# Designing a minibinder against an XRE-family regulator

An arginine on one helix of the target meets a pair of aspartates from the starting binder, in a site that mixes further arginines with leucines and small residues. The target is a Microbacterium transcriptional regulator containing an XRE-family helix-turn-helix domain.

Target sequence: MILVRQEIGDVLRDLRLQKGRTLRQVASRASVALGYLSEVERGQKEASSEILAAVAEALDVPISNIMREVGDRISVLEGLPVISDVVPDDIAGLDPDLVAPELSLR

The starting design, an 80-residue minibinder: SKKEEYKELYYDLMQDLLDPVKKKDPELYAKYAAKMKDAASNMTFDEAKKAVLEMKKELKGITDADVEDMIDFIREVKAQ

This is the structural model for those sequences.
């Protein structure tokens, strides 16, 4: 069973560590308890939309980036193609028949 | 209690950081599993802080943020 809260928590933790921030730094800026943020990152608590927005702001990351990454991870777990949002500029305008393997549900 | 809550959070983080080492280097895992358990219980705060920093130097994949989080949890455990 796919637990959406677990995948959301994993993404938040990875982004926080990528930015070199402690739980205390993010929790303080988002106005949440240190232990609560730790439990959210571990998938032990379900974060509300308000908490997700506050944590995203504390991380200086658009909520849309968080949700896209969550969706990509869930797609892998479901055995679905990962929807890449990147079409390199140097292939813009190419015939779809020439862009070979990962035609996705764009 | 608050002490038990922070102790559990600390042990959860400790296991996340040590689990990758368990199969690759069981002796190193055993060394730091024992040492990090003592850090939350038997060591003074200063001793615990030094032990966490020693672990970071010897193991790969532990970030500065992870170290600070462990130290923050230990501080909370000992403040209760």
């Amino acid at each position: 069973m796919i637990l959406v809260r677990q995948e959301i928590g994993d993404v938040l933790r990875d982004l926080r560590l990528q930015k070199g921030r402690t739980l205390r730094q993010v929790a303080s800026r988002a106005s949440v308890a240190l232990g609560y943020l730790s439990e959210v990152e571990r998938g032990q608590k379900e974060a509300s939309s308000e908490i997700l927005a506050a944590v995203a702001e504390a991380l200086d990351v658009p909520i849309s980036n968080i949700m896209r990454e969550v969706g990509d991870r869930i797609s892998v777990l479901e055995g679905l193609p990962v929807i890449s949002d990147v079409v390199p500029d140097d292939i813009a305008g190419l015939d779809p028949d020439l862009v070979a393997p990962e035609l996705s549900l764009r | 209690s608050k002490k038990e809550e922070y102790k559990e959070l600390y042990y959860d983080l400790m296991q996340d950081l040590l689990d990758p080492v368990k199969k690759k280097d069981p002796e190193l895992y055993a060394k730091y599993a024992a040492k990090m358990k003592d850090a939350a219980s038997n060591m003074t705060f200063d001793e615990a802080k030094k032990a966490v920093l020693e672990m970071k130097k010897e193991l790969k994949g532990i970030t500065d943020a992870d170290v600070e989080d462990m130290i923050d949890f230990i501080r909370e455990v000992k403040a209760q």

That arginine is target R42, and it faces the binder's helix 1, while the binder's helix 4 lies across target T22, L23 and their neighbours. Every structure and binding outcome here is computed, and none comes from an experiment. Each variant is built on and compared with the reference, the best design so far. Residues belong to the binder unless marked as the target's.

## Variant 1

On helix 4, E68 rests against target T22, and F73 against target L23 and L34. Is the E68Q, F73Q variant predicted to be affinity-enhancing, affinity-reducing or neutral?

Result: Strongly affinity-reducing in the prediction, with no reliable placement of the binder. Polar glutamine is probably a poor substitute for an aromatic ring against leucines, although E68Q may contribute.

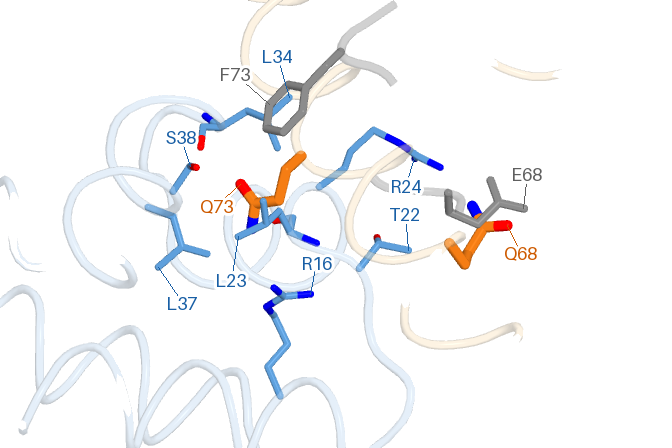
F73Q and E68Q near target T22, L23 and L34, with old side chains in gray, new ones in orange and target residues in blue. These views use one predicted model apiece and draw its polar contacts as dashes; a bond that most other predictions lack is treated as absent in the text.

## Variant 2

On helix 1, D12 and D16 form salt bridges with target R42, and D12 adds packing and a backbone hydrogen bond there. Do D12Y and D16Y bring about stronger predicted binding than the reference?

Result: No, predicted binding weakens greatly, and the binder's position becomes uncertain. Removing both negative charges beside the arginine is a plausible cause.

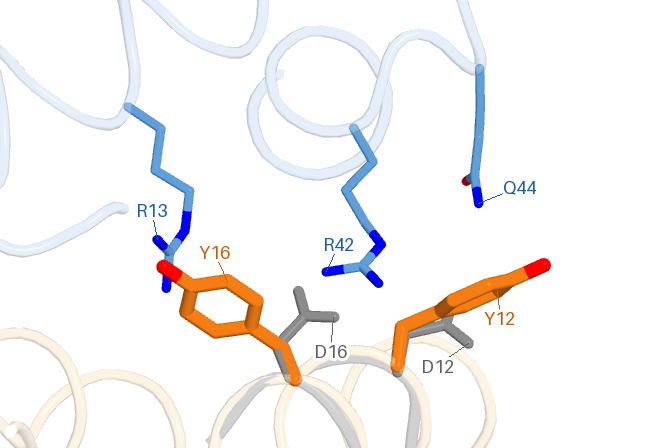
D12Y and D16Y with target R13, R42 and Q44.

## Variant 3

L13 on helix 1 only grazes target R13 and R42, while F73 covers target L23 and L34. What happens to predicted binding with L13G and F73N?

Result: Predicted binding decreases sharply, and no convincing complex emerges. Asparagine offers the leucines little nonpolar surface, and flexible glycine tends to destabilize helices, so either replacement could be responsible.

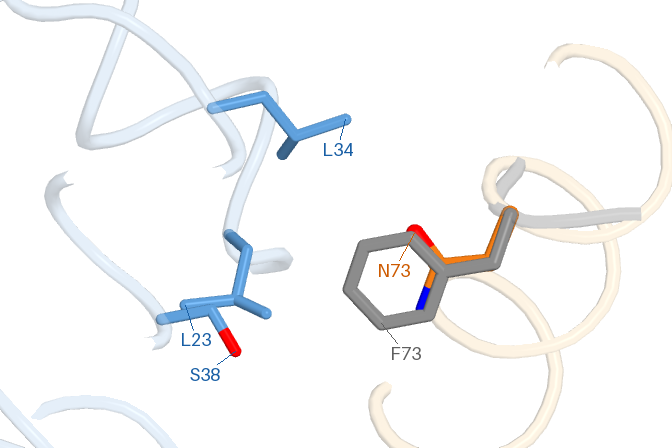
F73N with target L23, L34 and S38.

## Variant 4

D12 pairs with target R42, and D72 on helix 4 pairs with target R24. Is the D12E, D72Y variant expected to enhance affinity, reduce it or leave it unchanged?

Result: Predicted affinity is reduced, and the new contacts cannot be assigned with confidence. D12E keeps its charge on a longer side chain, whereas D72Y gives it up. The tyrosine is therefore the likelier cause, though the effects are not separated.

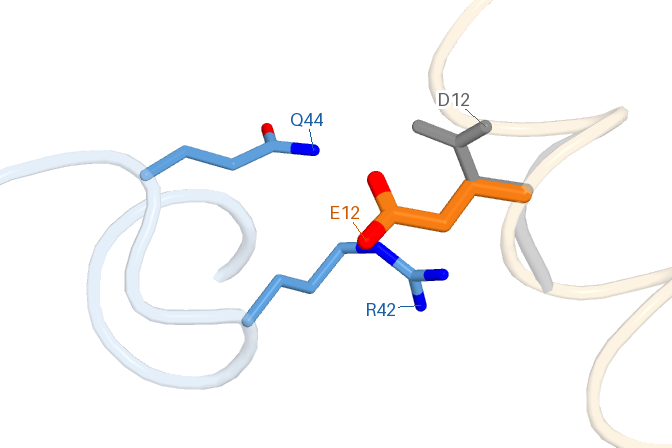
D12E with target R42 and Q44.

## Variant 5

D12 engages target R42. On helix 4, A65 touches target T22, and D66 forms a salt bridge with target R13. Do D12F, A65T and D66E strengthen predicted binding?

Result: Yes, stronger binding is predicted, and all three replacements enter the new reference. F12 lies against target R42 without the salt bridge, and E66 keeps the pairing with target R13. T65 now reaches target L17 and R21 as well as T22, and hydrogen-bonds to the backbone of target G20. Threonine's methyl and hydroxyl groups may fit this loop better than alanine does, but no replacement can be credited alone.

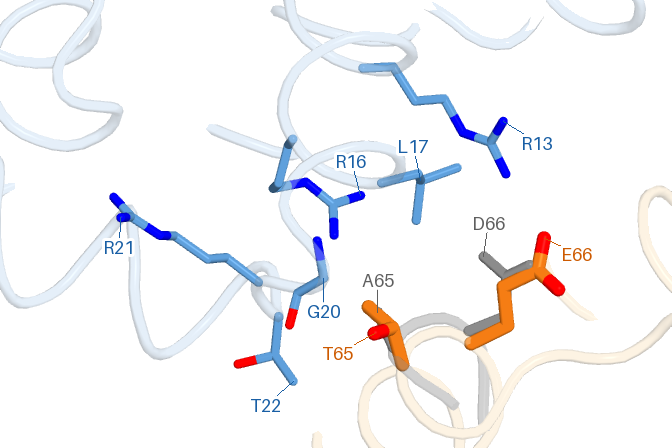
A65T and D66E with target R13, L17, G20, R21 and T22.

## Variant 6

On helix 1, L9 sits against target G35, and F12 against target R42. Suppose L9N and F12D are introduced. What happens to predicted binding?

Result: Predicted binding increases, and this variant becomes the reference. N9 hydrogen-bonds to target R42. The restored D12 packs against that arginine, regains its salt bridge and hydrogen-bonds to target Q44, while F73 gains contact with target G35. An amide and a carboxylate together appear to suit this polar patch better than two nonpolar side chains.

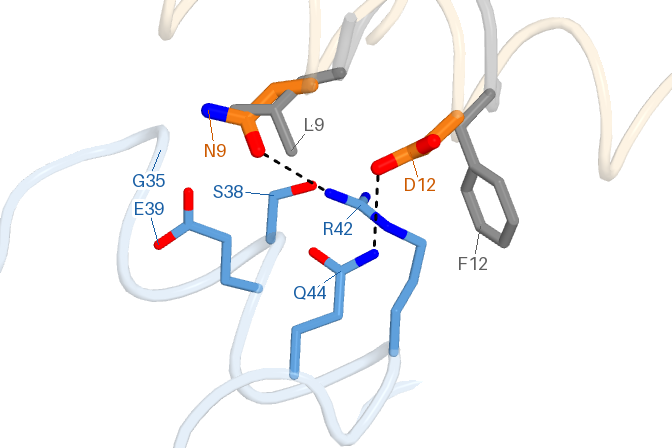
L9N and F12D with target G35, R42 and Q44.

## Variant 7

In the reference, D72 and E76 on helix 4 both form salt bridges with target R24, and D72 also packs against it. Is the D72Y, E76S variant predicted to be affinity-enhancing, affinity-reducing or neutral?

Result: Strongly affinity-reducing, as modelled. The binder docks differently, with Y72 against target L17 and S76 making no consistent contact. The acids probably help set the binder's orientation by holding target R24.

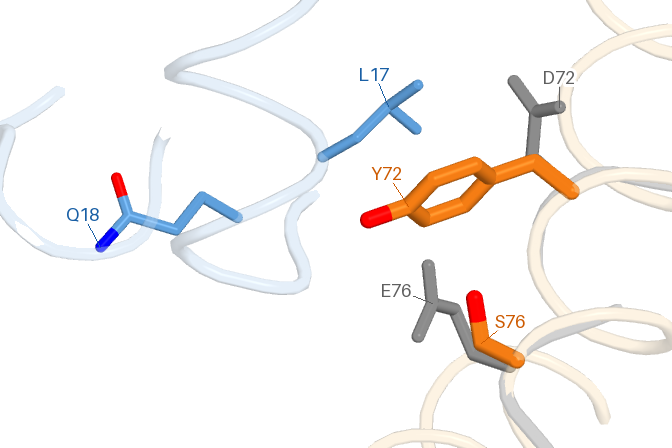
D72Y and E76S with target L17 and Q18.

## Variant 8

T65 contacts target L17, R21 and T22. D69 pairs with target R16, lies against target T22 and L23, and hydrogen-bonds to the latter's backbone. F73 covers target L23, L34, G35 and S38. Do T65E, D69E and F73L, all on helix 4, bring about stronger predicted binding?

Result: No, predicted binding is far weaker, with no dependable docking arrangement. Even conservative replacements may matter here: glutamate could overshoot the backbone that D69 reaches, and leucine is smaller than phenylalanine. Neither effect can be separated from that of T65E.

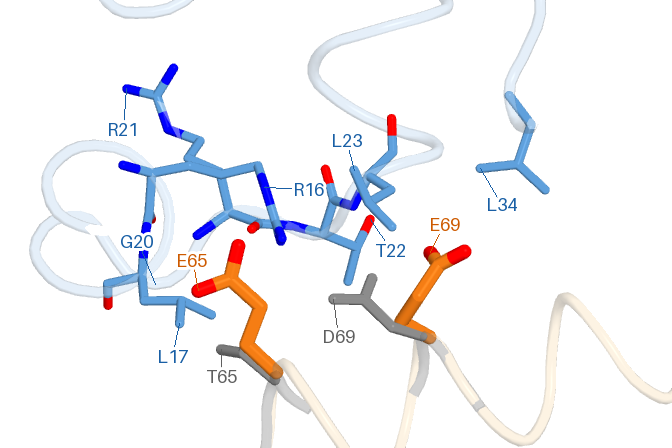
D69E and T65E with target R16, L17, R21, T22 and L23.

## Variant 9

Along helix 4, E66 pairs with target R13 and touches target L17, E68 meets target T22, and R75 sits near the likewise positive target R24. What happens to predicted binding with E66S, E68D and R75Y?

Result: Predicted binding falls steeply, and the complex is poorly defined. Any relief of repulsion at position 75 seems to be outweighed, perhaps by the loss of E66's charge or the shorter reach of D68.

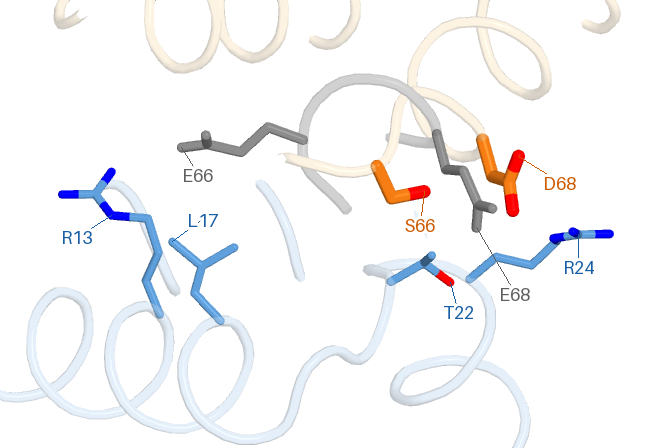
E66S and E68D with target R13, L17, T22 and R24.

## Variant 10

D12 engages target R42 and Q44, while D72 pairs with target R24. Does the D12F, D72A variant enhance predicted affinity, reduce it or prove neutral?

Result: Predicted affinity is greatly reduced, and the binder cannot be reliably located. D12F is part of the improved variant 5, which casts suspicion on D72A. However, position 9 is leucine in that variant, and D12 may matter more beside N9.

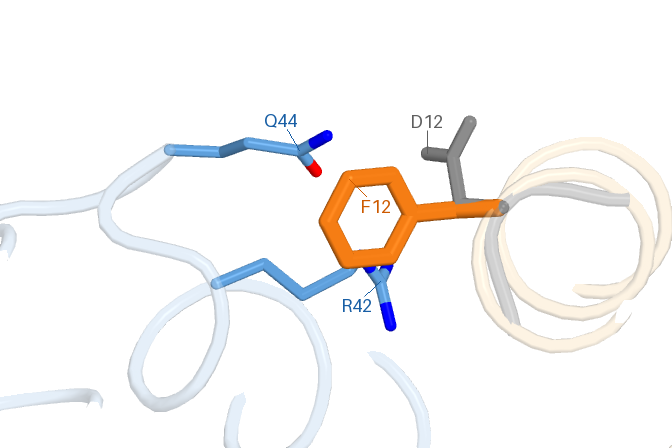
D12F with target R42 and Q44.

## Variant 11

N9 hydrogen-bonds to target R42, and E68 leans on target T22. Do N9E and E68A give stronger predicted binding than the reference?

Result: No, modelled binding weakens greatly. E9 forms a salt bridge with target R42 and a hydrogen bond with target S38, but lies close to the negative target E39. A68 only brushes target T22, D12 loses its hydrogen bond to target Q44, and F73 loses contact with target G35. Repulsion and lost contacts probably cost more than the new salt bridge returns.

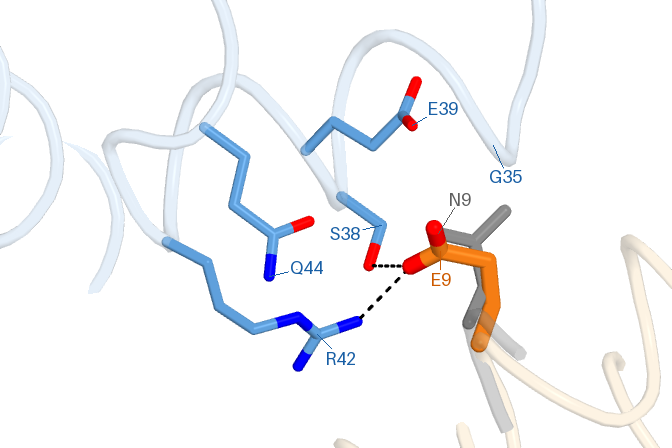
N9E with target S38, E39 and R42.

## Variant 12

Y6 on helix 1 skims target L34 and G35, N9 bonds to target R42, and F73 covers the patch around target L23 and L34. Suppose Y6S, N9R and F73M are introduced. What happens to predicted binding?

Result: Predicted binding decreases by a wide margin, leaving no trustworthy picture of the contacts. R9 would bring positive charge near target R42, and flexible methionine may not replace a flat ring. The role of Y6S is unresolved.

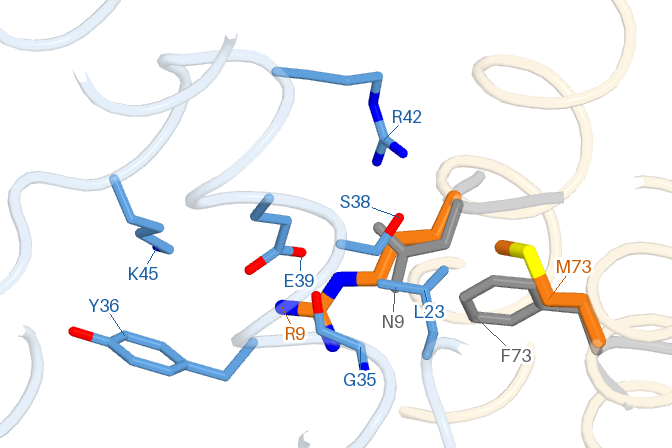
N9R and F73M with target L23, G35, E39 and R42.

## Variant 13

N9 meets target R42 through a hydrogen bond, and D72 meets target R24 through a salt bridge. Is the N9L, D72A variant predicted to be affinity-enhancing, affinity-reducing or neutral?

Result: Strongly affinity-reducing, as computed. L9 rests on target G35 and E39, A72 makes only glancing contact with target L34, and F73 loses contact with target G35. Nonpolar packing apparently fails to make up for the lost links to the arginines.

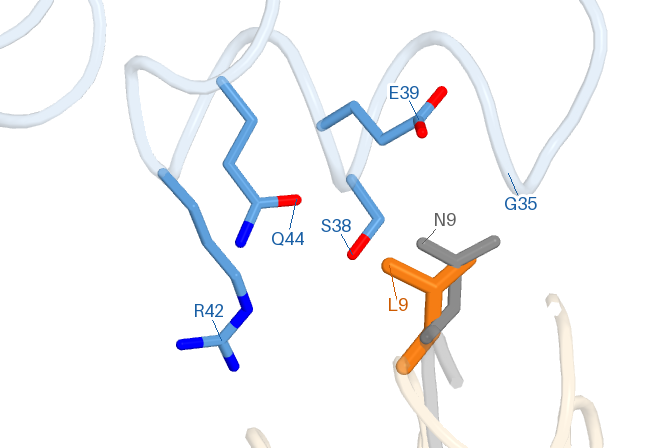
N9L with target G35, E39 and R42.

## Variant 14

The binder's N42, on helix 2, has no consistent contact with the target, while D72 pairs with target R24. Do N42G and D72A bring about stronger predicted binding?

Result: No, predicted binding is much weaker, and no clear binding mode appears. Only D72A alters a contact residue, so this is the most direct suggestion that D72 matters, although glycine could also disturb helix 2.

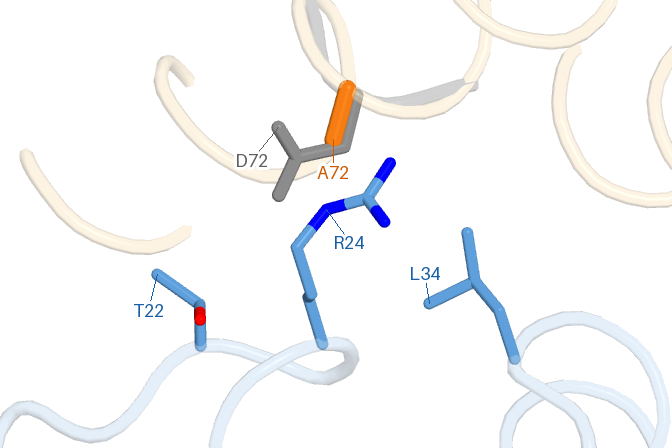
D72A with target T22, R24 and L34.

## Variant 15

E68 touches target T22, and D72, one helical turn along, pairs with target R24. What happens to predicted binding with E68D and D72W?

Result: Predicted binding drops sharply, and the binder's placement is in doubt. Tryptophan can stack against arginine, but here its bulk probably does not compensate for the missing charge. Shortening E68 may add to the loss.

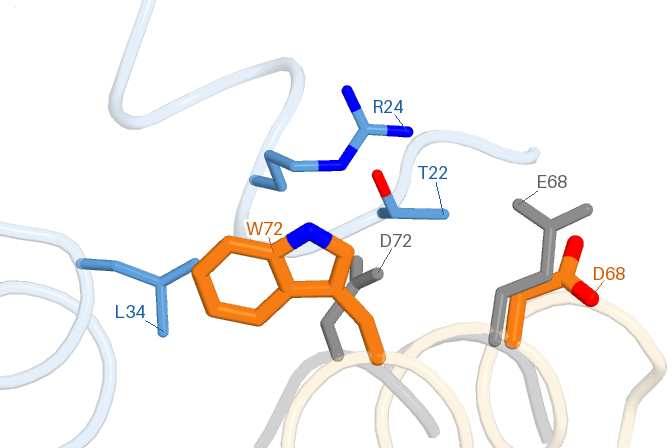
D72W and E68D with target T22, R24 and L34.

## Variant 16

T65 nestles against target L17, R21 and T22, and D72 pairs with target R24. Is the T65D, D72E variant expected to enhance affinity, reduce it or be neutral?

Result: Predicted affinity is greatly reduced, with no well-supported arrangement of the two proteins. Aspartate may fit poorly in threonine's partly nonpolar surroundings, and glutamate may misplace the charge at position 72. Extra negative charge does not necessarily help, even among arginines.

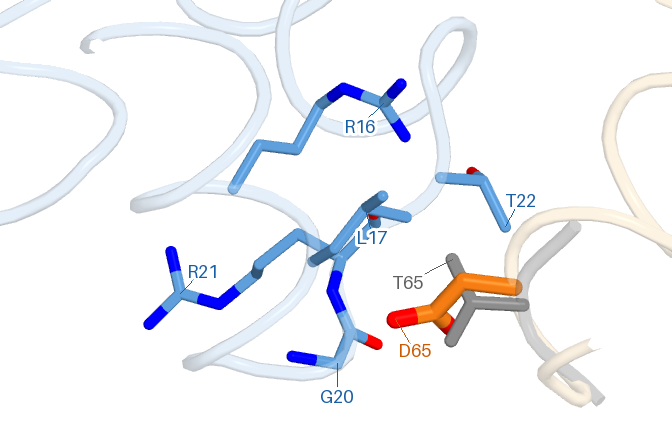
T65D with target R16, L17, R21 and T22.

## What the predictions favor

The best design is variant 6, which carries L9N, A65T and D66E, with position 12 back at its original aspartate. Its predicted binding is far better than that of the starting design, and its interface is modelled with confidence.

Final sequence: SKKEEYKENYYDLMQDLLDPVKKKDPELYAKYAAKMKDAASNMTFDEAKKAVLEMKKELKGITDTEVEDMIDFIREVKAQ

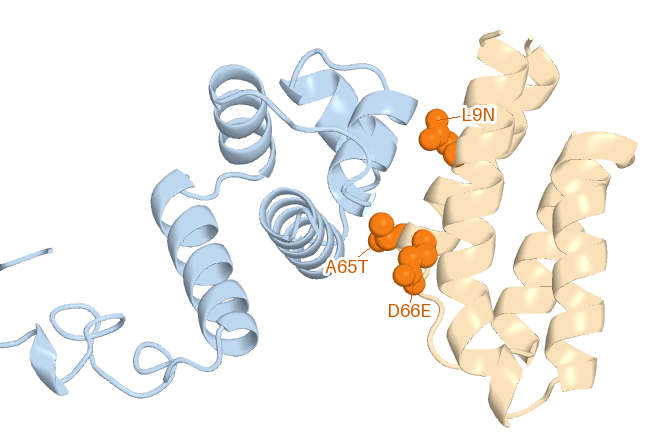
The whole final complex, with the target in pale blue, the binder in pale orange and side chains that differ from the start as orange spheres.

Because every variant combines replacements, preferences at single positions are inferences. On helix 4, the predictions favor acids matched to arginines: E66 for target R13, D69 for target R16 and the backbone of target L23, and D72 and E76 for target R24. Packing comes from an aromatic F73 over target L23 and L34, a compact, neutral T65 against target L17, R21 and T22, and E68 against target T22. On helix 1, they favor a neutral amide at position 9 with aspartate at 12, together engaging target R42 and Q44.

The changes to avoid, by these predictions, are removing the acids facing target R13 or R24, giving up the ring at 73, placing an acid at 65, and putting either charge at 9, where target E39 and R42 are both near. Even swaps between aspartate and glutamate at 68, 69 and 72 occur only in poorer variants, so this target appears to want matching side-chain length as well as matching charge.